Minibinder variants against the heme-degrading monooxygenase HmoB

A phenylalanine on a strand of HmoB marks this site, together with a proline-containing loop and a helical region bearing a glutamate and several arginines. All structures here are computer models, and the effects on binding are predicted from them, not measured.

Target sequence: MTGEVRVLVYHAAEDPAAIEEAYHQASNRLQGVPGLRGNELLRSVHDQNGFVVASSWESLEAFQAWEQGATHRDSTAPLRPFRDTRLPVPFAIYQVAAAY

Starting binder, 93 residues: MNWDEIKKAVKNAEGLDKVALGEEIVKAALEQGGEYLFLFYLDELLSKMSRSELEELYRRLERAYANLGEGAPKAYKEYLEEALNQVDLALER

Predicted starting complex, target first:
């Protein structure tokens, strides 16, 4: 599937339970978003306070329509306090180049 | 400016008024959405700015933030806060 993208959003939290609750709240608000295939909360094995919300999208266009839409900010609001503000660009967007 | 125009301007920013372009990026985010486009292109632009340009952009954004009335869009306040953070990080590099 050559059009799929992965969006990684970097977070920092001292309390894992707090960011996990925020992640569940945000994910509940994302149900039904066109083109969203799923998402995961990842915890860094090398930085105890590092987390990534990794989402999968059918296409870059689907992701961009969502981020430019009216509901994106309210849907992700629970996670915003945990965004890693030490990073100037706290996210990365990858297009799937190959998969097994 | 739409996001395609911003992309081209940031890529070819030499000779442009980069401080004004920084303000245009905030305006685009407010008008069109695209928080990740906003963060991405603002970071690229800031990496091309001198310290004096960064300081001037900070002053303009800070003034815009300070002048927000209670009726201002919540998103505008938030985009200004994020932009100020990005300029602060750039000034620390």
């Amino acid at each position: 599937m050559t059009g799929e993208v992965r969006v990684l959003v970097y977070h920092a939290a001292e309390d894992p339970a707090a960011i996990e609750e925020a992640y569940h709240q945000a994910s509940n608000r994302l149900q039904g978003v066109p083109g969203l295939r799923g998402n995961e909360l990842l915890r860094s094995v090398h930085d105890q306070n590092g987390f990534v919300v990794a989402s999968s999208w059918e296409s870059l266009e689907a992701f961009q329509a969502w981020e430019q839409g009216a509901t994106h900010r309210d849907s992700t609001a629970p996670l915003r306090p945990f965004r890693d503000t030490r990073l100037p660009v706290p996210f990365a967007i990858y297009q799937v180049a190959a998969a097994y | 400016m739409n996001w395609d125009e911003i992309k081209k301007a940031v890529k070819n920013a030499e000779g442009l008024d980069k401080v004004a372009l920084g303000e245009e990026i905030v305006k685009a985010a407010l008008e069109q959405g695209g928080e990740y486009l906003f963060l991405f292109y603002l970071d690229e632009l800031l990496s091309k700015m001198s310290r004096s340009e960064l300081e001037e952009l900070y002053r303009r954004l800070e003034r815009a933030y300070a002048n927000l009335g209670e009726g201002a869009p919540k998103a505008y306040k938030e985009y200004l806060e994020e932009a100020l953070n990005q300029v602060d990080l750039a000034l620390e590099r």

The binder begins with helices 3 and 5 facing the target. Helix 3 meets that phenylalanine, F91, and the target's E67, while both helices reach target arginines and the loop around P88. Each candidate is made from the running best, initially the starting design.

1. The E35->L variant shows far poorer predicted binding. In helix 3, the binder's E35 forms salt bridges with target R73 and R83, rests against H72 and hydrogen-bonds through its backbone to E67. The variant cannot be placed reliably, but leucine has no charge to offer the arginines, which probably accounts for the drop.

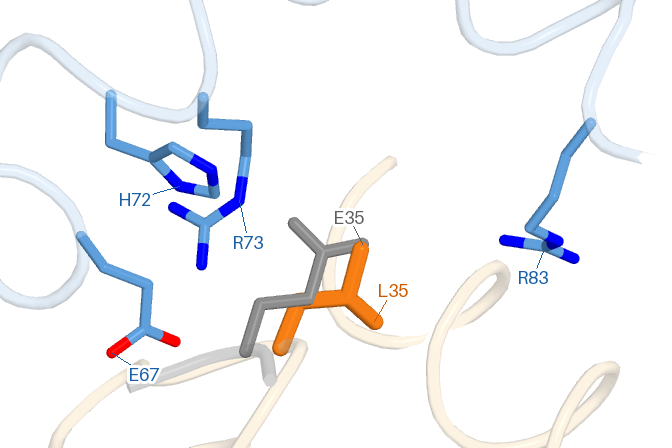
Close-up of E35->L, with the old side chain gray, the new one orange and target E67, H72, R73 and R83 blue. Throughout, dashed lines are the polar contacts of just the one model drawn; the discussion ignores those that don't recur across predictions.

2. With E35->Q applied, binding to the target is expected to be greatly reduced. Glutamine keeps the size of glutamate and can still form hydrogen bonds, yet the modelled complex is uncertain. This suggests that target R73 and R83 need the negative charge itself.

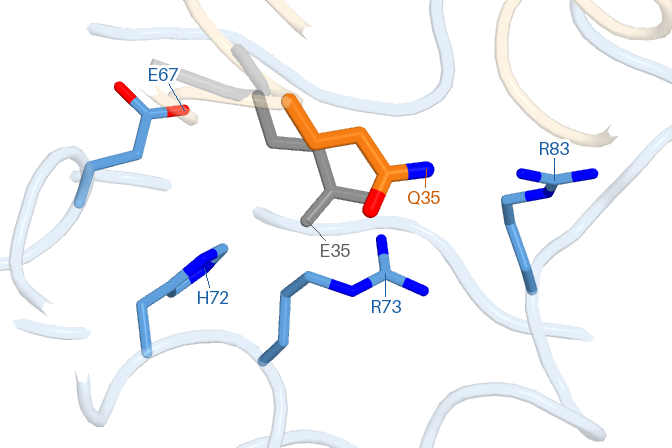
E35->Q with target E67, H72, R73 and R83.

3. For E78->A, predicted binding is lower. The binder's E78, in helix 5, lies against target R73 and forms a salt bridge with it. Alanine has neither the reach nor the charge for this, a likely explanation, although no dependable pose emerges.

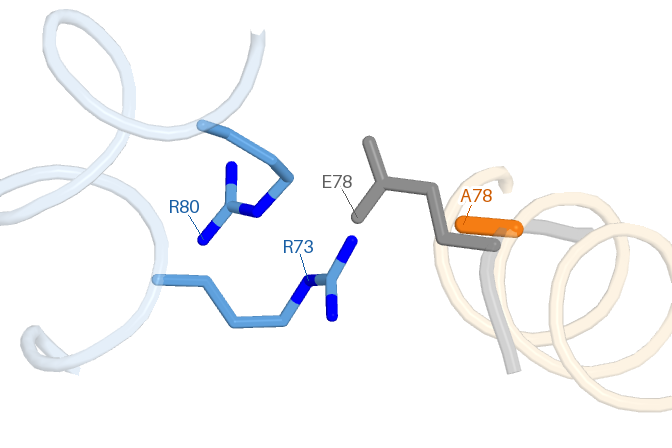
E78->A with target R73 and R80.

4. Once Y36->R is in the sequence, computed affinity is much lower. Y36, in binder helix 3, touches target V9, F63, E67 and F91, and its backbone hydrogen-bonds to E67. The variant's placement is unresolved. A long, positive side chain plausibly suits neither this largely nonpolar patch nor the arginine-rich surface nearby.

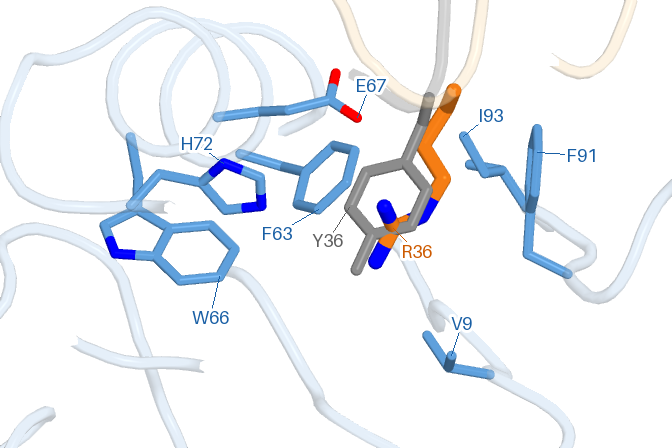
Y36->R with target V9, F63, W66, E67, H72, F91 and I93.

5. If the binder undergoes A75->T, its complex with the target is predicted to form less readily. A75, in helix 5, only grazes target R73. A branched threonine might crowd that arginine or unsettle the helix, but without a trustworthy pose the contacts do not explain the loss.

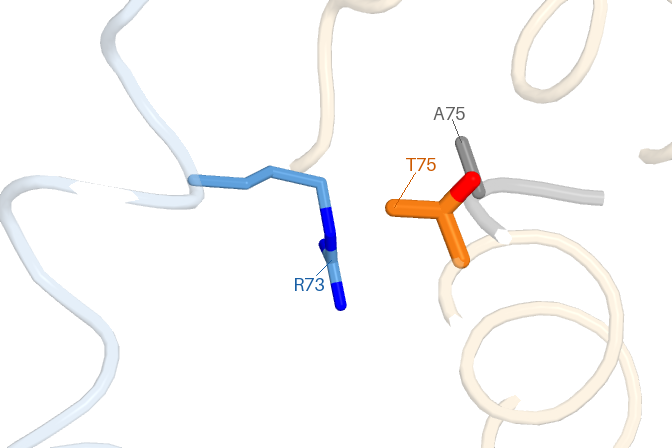
A75->T with target R73.

6. With Y79->D, the binder underperforms the running best in the prediction. Y79, also in helix 5, makes only light contact with target R73, and the variant has no well-defined position on the target. Adding an acid near an arginine is apparently not enough, and the tyrosine's bulk may matter more here.

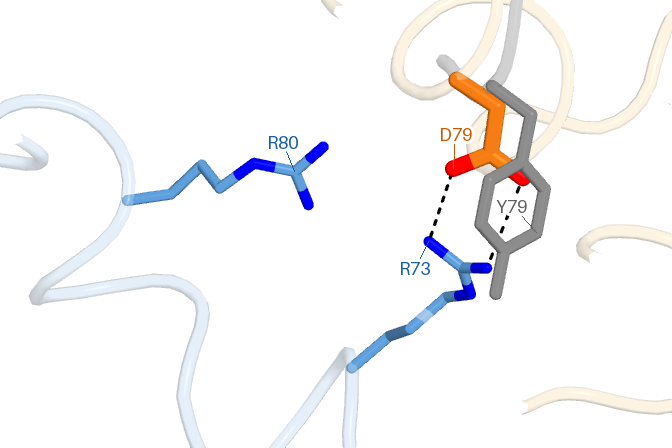
Y79->D with target R73 and R80.

7. The E78->D variant shows poorer modelled binding. Aspartate retains the charge that pairs with target R73 but is one methylene shorter. The new geometry is uncertain; taken with the alanine result, the loss suggests that this position needs reach as well as charge.

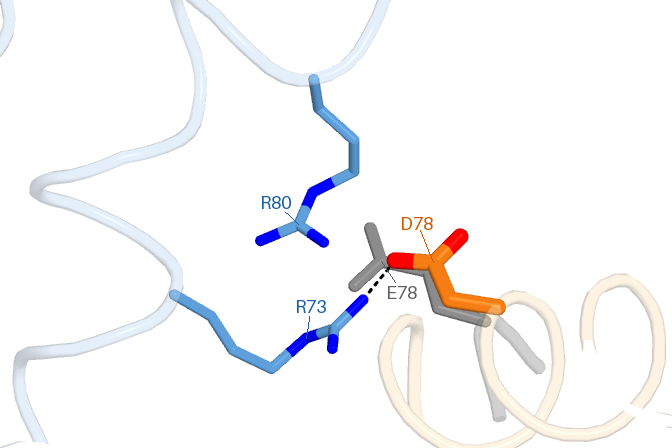
E78->D with target R73 and R80.

8. With E35->A applied, predicted binding is sharply reduced. The mutation removes the carboxylate that bridges target R73 and R83, and no reliable complex results. Leucine, glutamine and alanine differ in size and polarity yet all fare badly, which points to the missing charge.

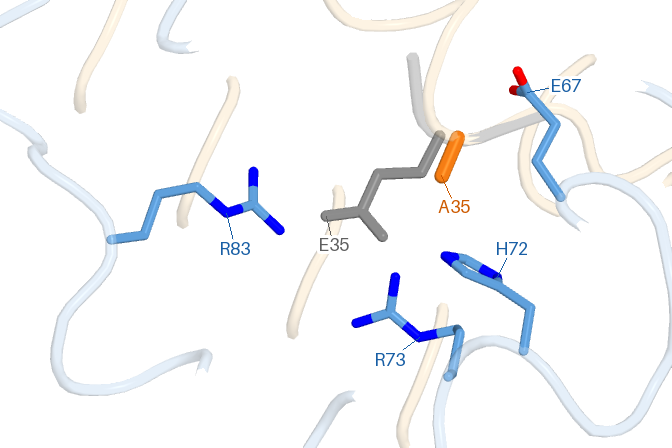
E35->A laid onto the earlier design's pose, with target E67, H72, R73 and R83.

9. For N85->S, computed binding is lower. N85, in binder helix 5, hydrogen-bonds to the backbone of target T85. Serine may be too short to make that bond, though the model is too uncertain to show its contacts.

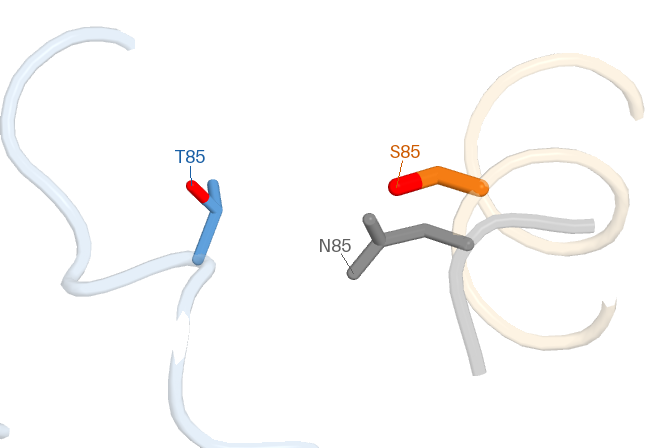
N85->S with target T85.

10. Once V26->I is in the sequence, affinity is expected to be about the same. Neither residue makes lasting contact with the target from this position in helix 2, and the extra carbon seems to be tolerated. The starting design remains the running best.

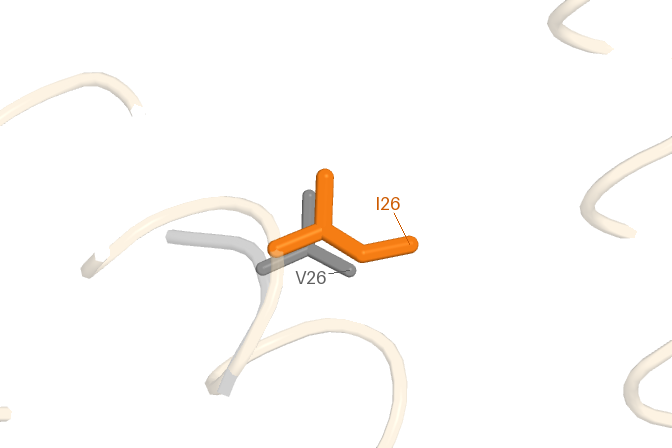
V26->I, with no target residue close enough to be drawn.

11. If the binder undergoes L39->F, its complex is predicted to form far more readily. Like leucine, the phenylalanine in helix 3 sits against target P90 and F91, and its broad ring probably fits their rings better. Elsewhere, binder E35 gains contact with F91 and binder Y36 with I93. These gains appear to outweigh the loss of binder L37's backbone hydrogen bond to target E67 and the approach of E35 to that same acid. This candidate becomes the running best.

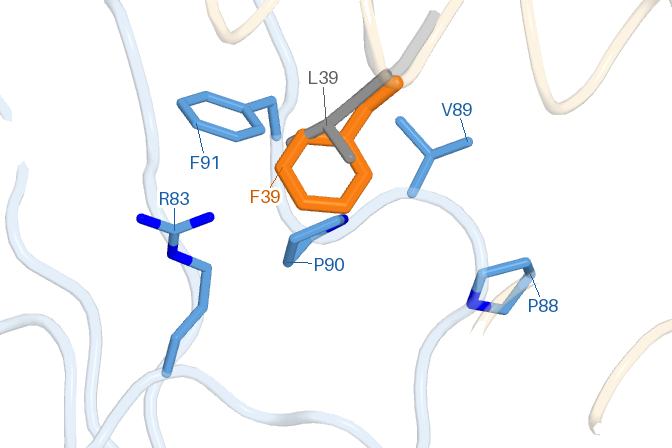
L39->F with target R83, P88, V89, P90 and F91.

12. With N85->Q, the binder is computed to underperform the running best. The longer amide merely brushes target T85 instead of bonding to its backbone. Binder Y79 also loses a hydrogen bond to target R73, and binder L89 loses contact with P88. Together with the serine result, this suggests that asparagine's length suits the gap.

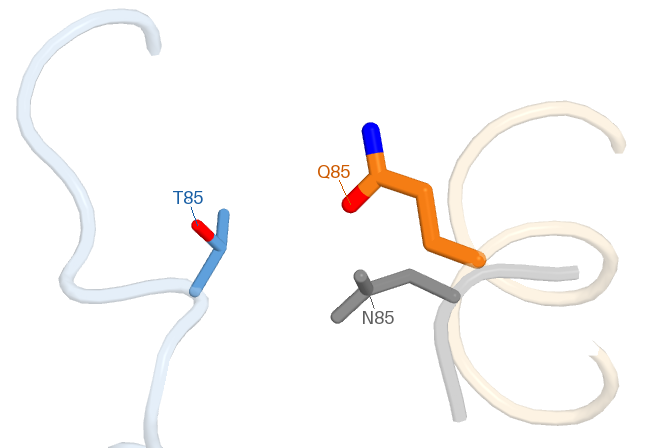
N85->Q with target T85.

13. The L42->M variant shows better predicted binding. Neither side chain keeps steady contact with the target from this helix 3 position, though binder E78 now nestles against target R73. Flexible methionine may adjust the binder's internal packing, but direct contacts do not explain the gain. M42 is carried forward with F39.

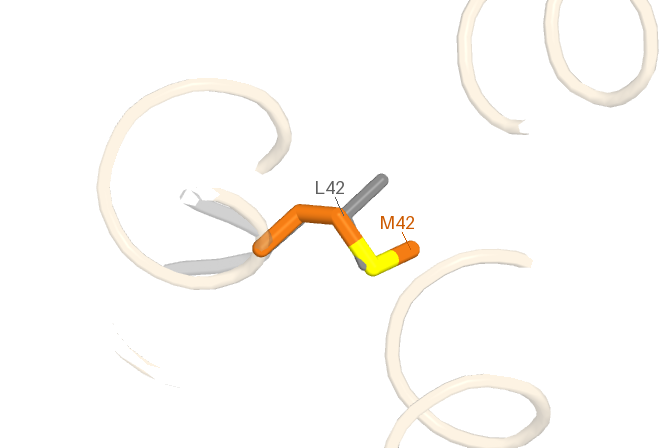
L42->M, with no target residue near enough to be shown.

14. With E78->I applied, modelled binding is greatly reduced. In the running best, E78 forms salt bridges with both target R73 and R80, whereas isoleucine only leans on R80. Binder Y36 also loses its hydrogen bond to target Q64 and its packing against Q64 and E67. Binder E35 picks up a salt bridge with R80, apparently too little to make up for the lost acid.

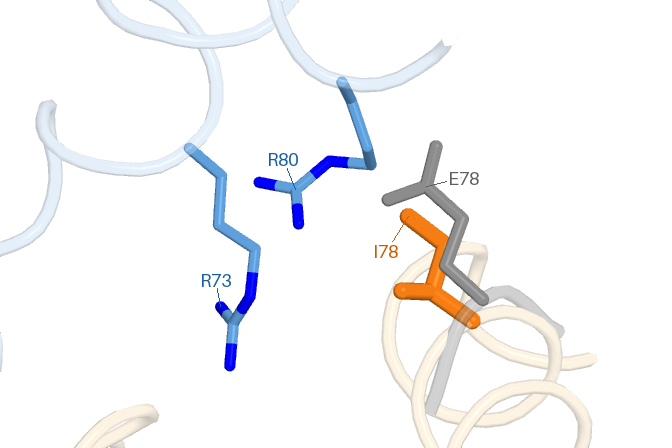
E78->I with target R73 and R80.

15. For G34->K, predicted binding is lower. G34, in the loop before binder helix 3, lightly touches target E67 and Q68 in the running best. Lysine makes a backbone hydrogen bond to E67, but binder E35 loses contact with H72, and binder Y36 and F40 both part from F91. Glycine's conformational freedom may be what lets the helix settle onto the strand.

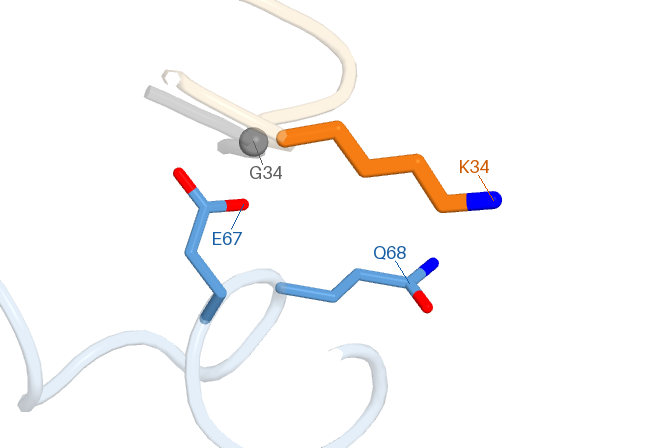
G34->K with target E67 and Q68.

16. Once Y36->S is in the sequence, predicted affinity is much higher. The tyrosine contacts target F63, Q64, E67, F91 and I93 and hydrogen-bonds to Q64. Serine keeps just the F91 contact and the backbone hydrogen bond to E67, while adding a side-chain hydrogen bond to E67. Binder F40 now reaches I93 and binder E35 gains a salt bridge with R80, although E35 loses its backbone bond to E67 and binder E78 its packing against R73. A small hydroxyl probably secures E67 and lets the helix seat more closely, which bulky arginine could not do. S36 is kept.

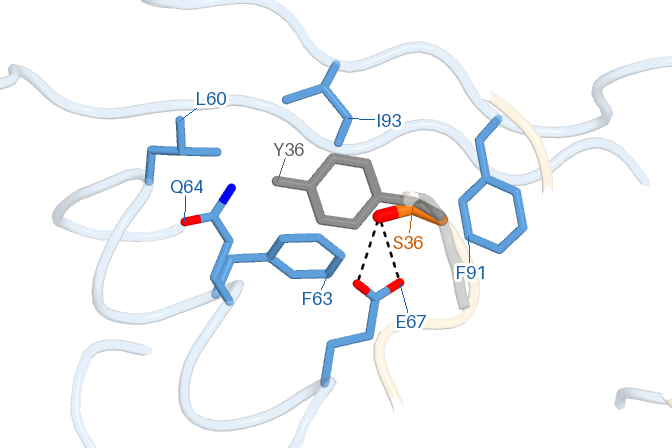
Y36->S with target L60, F63, Q64, E67, F91 and I93.

The best design overall carries Y36->S + L39->F + L42->M. It is predicted to bind far better than the starting design, and its interface is modelled with confidence.

Final sequence: MNWDEIKKAVKNAEGLDKVALGEEIVKAALEQGGESLFFFYMDELLSKMSRSELEELYRRLERAYANLGEGAPKAYKEYLEEALNQVDLALER

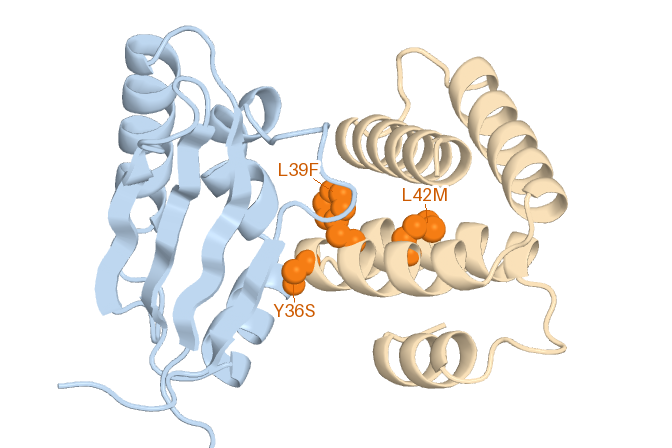
The whole final complex, with the target pale blue, the binder pale orange and side chains that differ from the start as orange spheres.

Against this target, the predictions favor glutamates at binder positions 35 and 78. E35 pairs with target R73, R80 and R83, and E78 with R73 and R80. They favor an aromatic ring at binder position 39, which together with F40 covers target V89, P90, F91 and I93. Target E67 is best met by small residues at the start of helix 3, with G34 bonding through its backbone and S36 through both backbone and hydroxyl. Methionine is preferred to leucine at binder position 42, apparently for indirect reasons.

Along helix 5, the binder's Y79 hydrogen-bonds to target R73, and its N85 to the backbone of T85. Binder Q86 and L89 engage target P88, and binder D43 touches V89, though these, like F40, are untested by mutation.

The predictions disfavor removing either glutamate's charge, shortening E78, changing the length of N85, and placing long positive side chains at 34 or 36. Threonine at 75 and aspartate at 79 are also best avoided.